# Nanobody design against a Hymenobacter DUF2750 protein

The target is a DUF2750 domain-containing protein from an unclassified Hymenobacter.

Target sequence: MNTHKLQNILNLPAQERYGYFIRKAVDFEAVWLVKDKEGVVMLGDDSGSQCLPVWPEKAFAEQHITGDWESYLVEEMRLEDFLDWLEELQEERIHIAAFPKEDLQGVVVEAQEMKSHLLHELEQYE

Starting nanobody, numbered sequentially like the target: QVQLQESGGGLVMTGGSLRLSCAVSGRSLSFYEVAWFRQAPGKEREFVSGMRLGGRRTYSADSVKDRFTISRDKTKNTVYLQMNSLKPEDTAVYYCAATSSYSEDDELYEDELDYWGQGTQVTVSS

All structures and outcomes here are computed predictions, and none has been tested experimentally.

## CDR2 at the acidic helix

The mutant R57K leaves the modelled interface about level with the starting design, so the edit is not kept. In the binder's CDR2, R57 forms salt bridges with target E80 and D81, despite lying near the like charge of target R78. Lysine gives up some packing against D81 but keeps both bridges, suggesting that either positive side chain can serve.

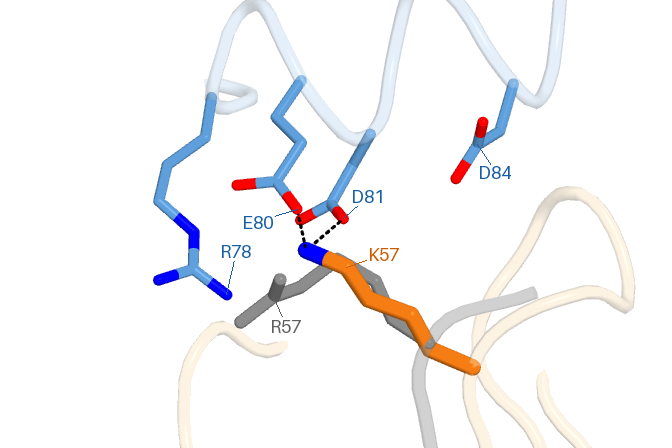
R57K beside target R78, E80, D81 and D84, with the old side chain in gray, the new one in orange and target residues in blue. Dashes in these pictures mark polar contacts in a single prediction; the description keeps to bonds found in a majority of the models.

## CDR3 at the target loop

With S100G, in CDR3, the modelled interface improves, and this becomes the best design so far. Serine hydrogen-bonds to the backbone of target E38 and G39, whereas glycine makes a backbone-to-backbone hydrogen bond with target V40. Removing the side chain may let the two main chains fit together more closely. Elsewhere, binder R52 gains a salt bridge with target D81 while nearing R78, and binder S101 loses its hydrogen bond to target K35.

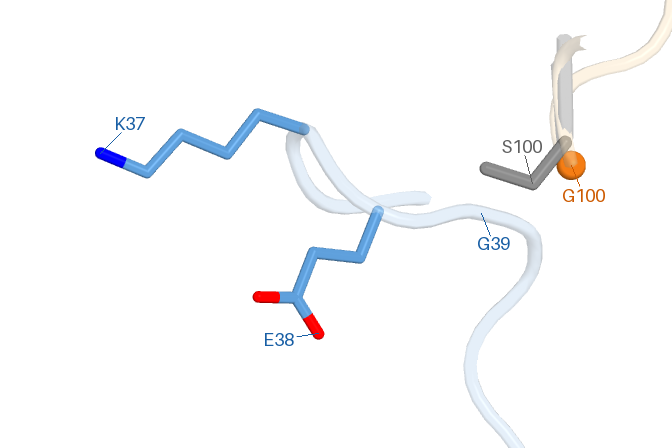
S100G beside target K37, E38 and G39.

## CDR2 and the base of CDR3

The modelled interface deteriorates with R57I+Y115N, and the pair is dropped. Isoleucine cannot form the salt bridges of binder R57 and only grazes target E80, D81 and D84. In CDR3, Y115 brushes target E38, while asparagine finds no lasting contact. The lost bridges are the likelier cause, although neither edit is tested alone.

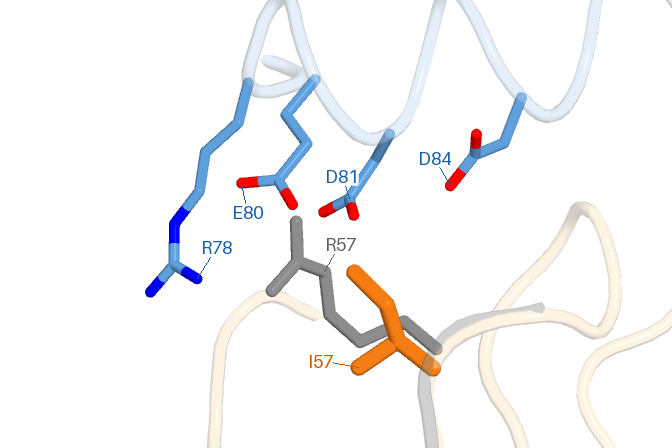
R57I beside target R78, E80, D81 and D84.

L113F makes no appreciable difference to the modelled interface and is left out. Neither leucine nor phenylalanine at this CDR3 position holds a contact with the target, so the ring has no evident partner. A few contacts elsewhere lapse, including that of binder Y102 with target E75, without apparent cost.

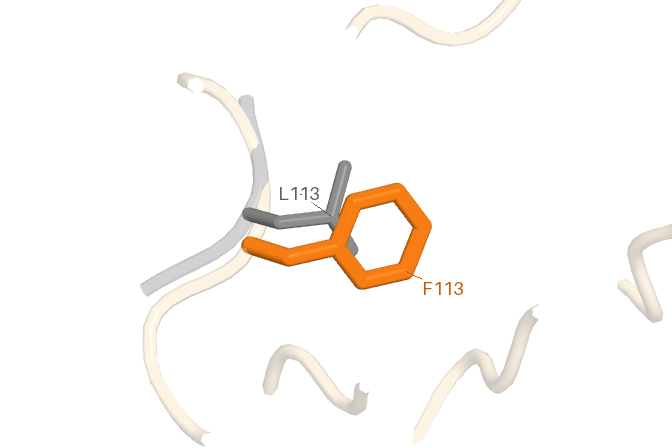
L113F, with no target residue close enough to be drawn.

## Around target W85 and R78

L53M+E104A improves the modelled interface, and both edits join S100G in the best design so far. In CDR2, methionine rests against target W85 much as leucine does. In CDR3, E104 lies near the like charge of target E76; alanine removes that pairing and sits against target R78. Binder S30 loses a hydrogen bond to target E88. Relief of repulsion is a plausible explanation for the gain, but the flexible methionine may also fit better, and the two effects cannot be separated.

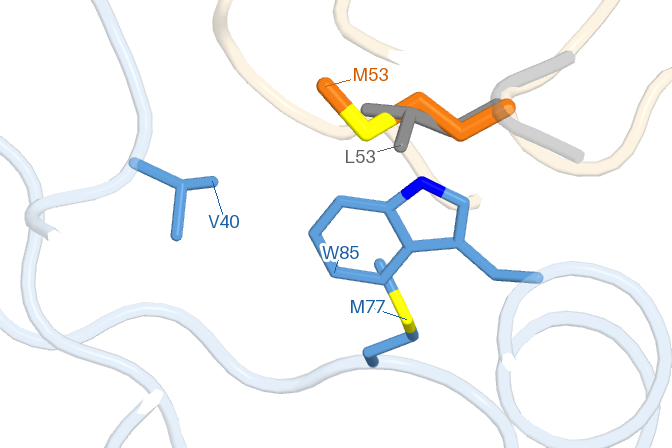
L53M beside target V40, M77 and W85.

## CDR1 at the helix

Under S30Y the modelled interface deteriorates sharply, so serine stays. Binder S30 lies against target E88 and E92, hydrogen-bonds to E92, and bonds through its backbone to target W85. Tyrosine keeps the backbone bond and reaches target L89 and I94, but loses the E92 hydrogen bond and the packing against E88. Binder S28 and F31 also lose their contacts with E92. The large ring probably displaces CDR1, costing more than its new hydrophobic contacts return.

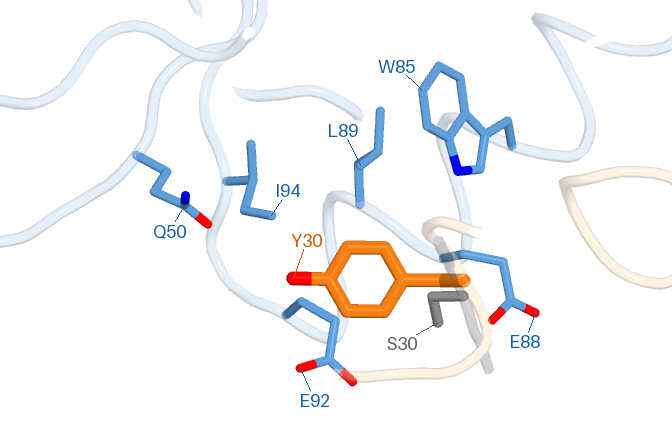
S30Y beside target Q50, W85, E88, L89, E92 and I94.

F31L also makes the modelled interface deteriorate and is discarded. Binder F31 nestles against target M42, E92 and I94, whereas leucine makes only glancing contact with M42, W85 and I94. Binder S30 recovers its hydrogen bond to target E88, which does not compensate. Leucine is still hydrophobic, so this patch seems to need the reach or broad face of the ring.

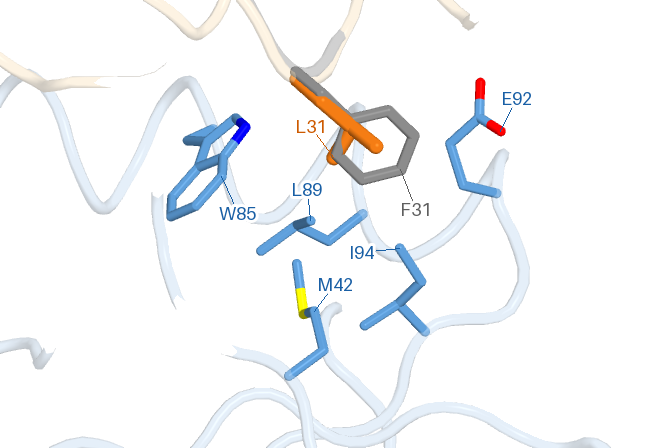
F31L beside target M42, W85, L89, E92 and I94.

## Charges around target R78 and D81

R52E+R57F causes a large deterioration in the modelled interface, and neither CDR2 edit is retained. Binder R52 only skims target D81; glutamate gains a salt bridge with target R78 but brings a like charge close to D81. Phenylalanine at binder position 57 lies against target E80 and D84, without arginine's salt bridges to E80 and D81. Removing two positive charges and adding a negative one probably suits this mostly acidic surface poorly, though each edit's share is unknown.

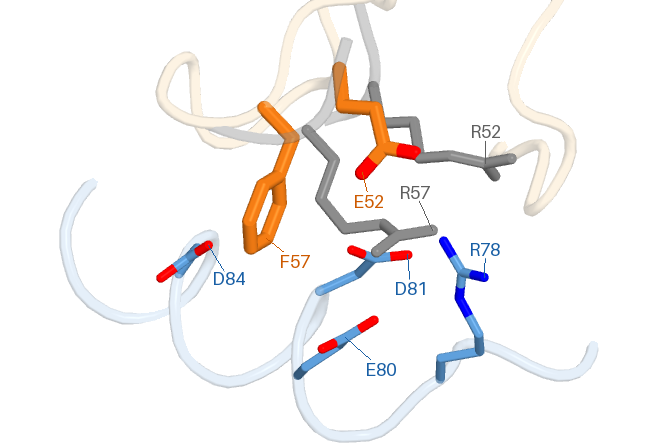
R52E+R57F beside target R78, E80, D81 and D84.

## CDR3 beside target K35

The modelled interface holds steady with S101N, which is not carried forward. Binder S101 makes only faint contact with target K35 and G39. Asparagine presses against both and hydrogen-bonds to the backbone of target D36, while binder D106 gains a salt bridge with target R78. The contacts do not explain why these additions bring no benefit.

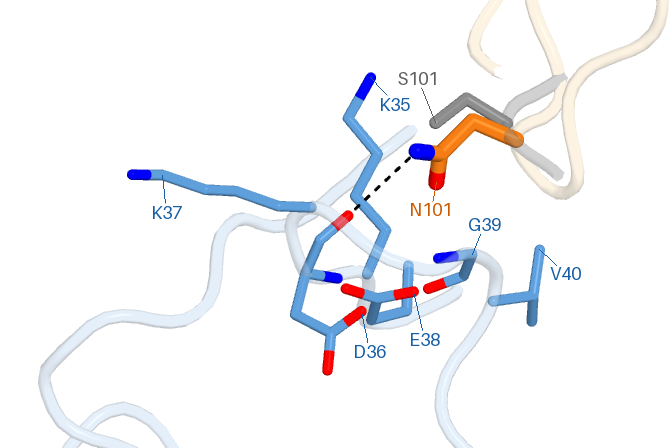
S101N beside the target stretch from K35 to V40.

## CDR1 beside target E88 and E92

S30T improves the modelled interface and is added to the best design so far. Threonine preserves serine's backbone bond to target W85, its packing against target E88 and E92, and its hydrogen bond to E92. Binder D106 gains the salt bridge with target R78, but that also appears with S101N, to no advantage. The contacts therefore leave the gain unexplained. One possibility is that the extra methyl group steadies the loop while leaving the hydroxyl in place, which tyrosine cannot do.

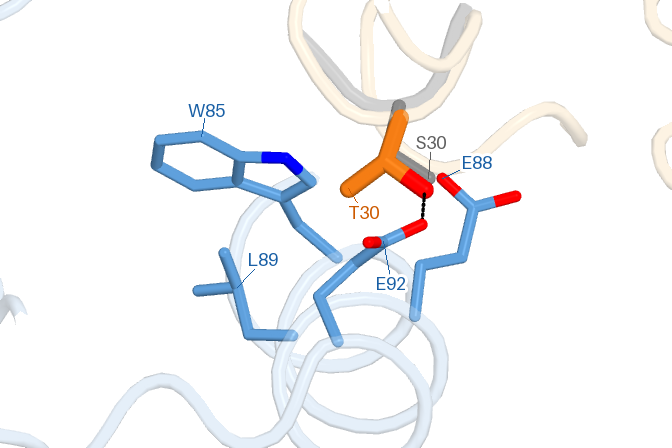
S30T beside target W85, E88, L89 and E92.

## The CDR2 turn

With G54S, the modelled interface deteriorates, and glycine is retained. Binder G54 sits in light contact with target D81, D84, W85 and E88. Serine meets D84 and W85 more firmly, but other parts of the binder shift. Binder F31 trades target E92 for W85 and L89, binder R57 stops packing against target R78, and binder G100 loses its backbone bond with target V40. Even a small side chain here may be enough to change how the nanobody sits.

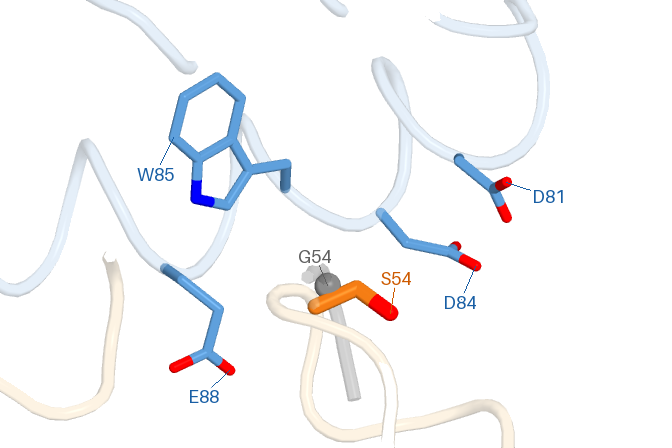
G54S beside target D81, D84, W85 and E88.

M53P brings a deterioration of the modelled interface and is set aside. In the best design so far, binder M53 touches both target M77 and W85, while proline reaches only W85. Binder A104 loses its backbone hydrogen bond to target R78, although binder R52 gains a salt bridge with target D81. Proline is shorter than methionine or leucine and restricts the backbone, either of which could spoil the fit.

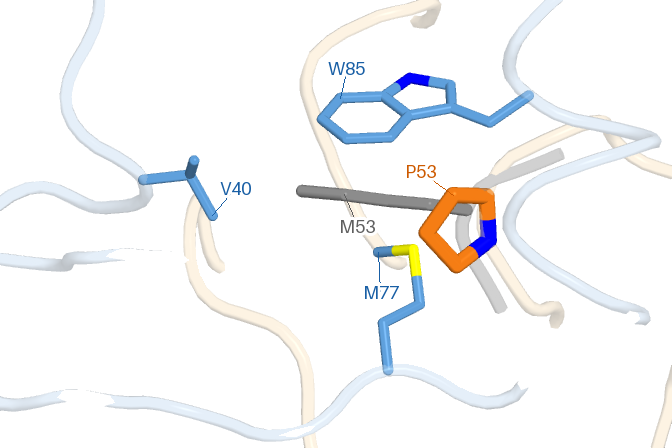
M53P beside target V40, M77 and W85.

Little changes in the modelled interface with R56K, so arginine remains. Both binder side chains lie against target D84 without forming a salt bridge. Their shared length and positive charge probably make them interchangeable here.

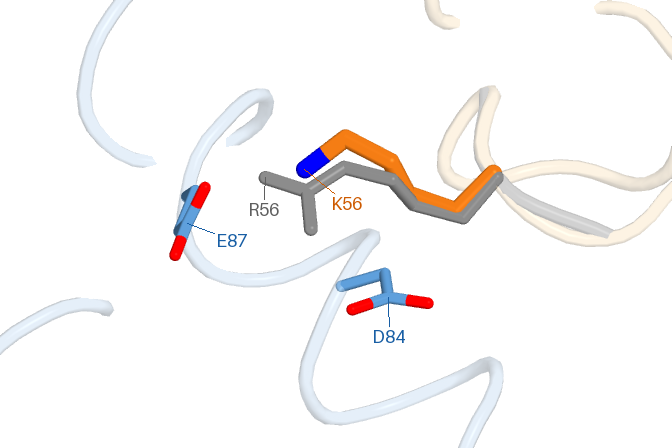
R56K beside target D84 and E87.

The modelled interface deteriorates with G54N, which is not adopted. Like serine, asparagine replaces glycine's light contacts with firmer ones to target D84 and W85. Binder F31 again moves from target E92 to W85 and L89, and the contacts of binder R57 with target R78 and binder G100 with target V40 are again lost. A new hydrogen bond from binder R27 to the backbone of V40 does not make up for this. The repeated pattern suggests that the turn needs glycine's small size or backbone freedom.

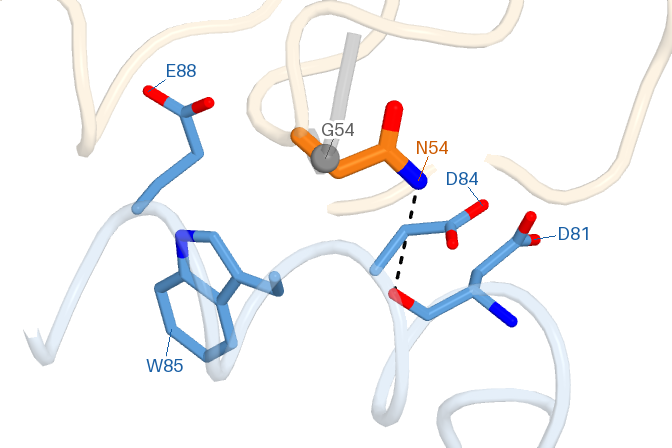
G54N beside target D81, D84, W85 and E88.

## The base of CDR3 beside target E38

D114Y leaves the modelled interface essentially unchanged and is not kept. Binder D114 only grazes target K37, while tyrosine leans on target E38 and hydrogen-bonds to it. This contact may be too peripheral to add much.

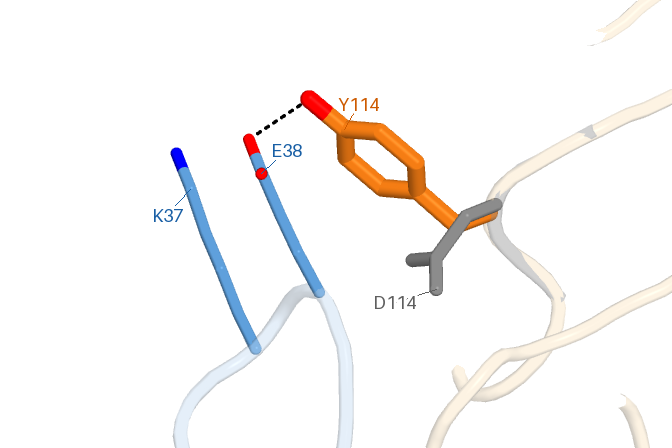
D114Y beside target K37 and E38.

## What the target wants

The best design overall carries S30T+L53M+S100G+E104A. Its modelled interface is greatly improved over the starting design and is predicted with confidence.

Final sequence: QVQLQESGGGLVMTGGSLRLSCAVSGRSLTFYEVAWFRQAPGKEREFVSGMRMGGRRTYSADSVKDRFTISRDKTKNTVYLQMNSLKPEDTAVYYCAATGSYSADDELYEDELDYWGQGTQVTVSS

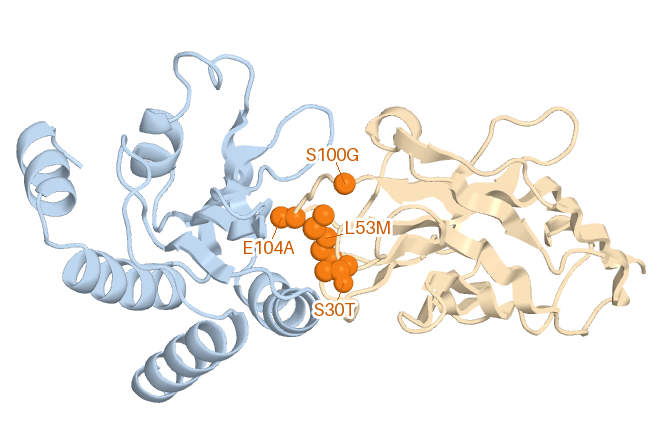
The whole final complex, with the target in pale blue, the binder in pale orange and side chains that differ from the start as orange spheres.

The predictions favor positive charge facing the target's acidic helix. Binder position 57 reaches target E80 and D81 with either arginine or lysine, and position 56 accepts either against target D84. Binder framework residues R72 and K74, never varied, form salt bridges with target E88, and K74 also with E91.

In CDR1, the predictions favor a small hydroxyl side chain at position 30, preferably threonine, which joins binder S28 in hydrogen-bonding to target E92. Phenylalanine at 31 covers target M42, E92 and I94. In CDR2, a flexible hydrophobic residue at 53 suits target M77 and W85, with glycine beside it at 54.

In CDR3, glycine at 100 is favored for its backbone bond to target V40. Binder Y102, also never varied, lies against target E76, M77 and D81 and hydrogen-bonds to D81 and the backbone of R78. Binder A104 and D106 engage R78 as well, though alanine's benefit is seen only together with L53M.

The predictions argue against a bulky ring at binder position 30, a smaller side chain at 31, proline at 53 and added side chains at 54. Removing positive charge from 57 also looks unfavorable, although it is tried only alongside other edits. The edits at 101, 113 and 114 offer no predicted gain, even where they add contacts.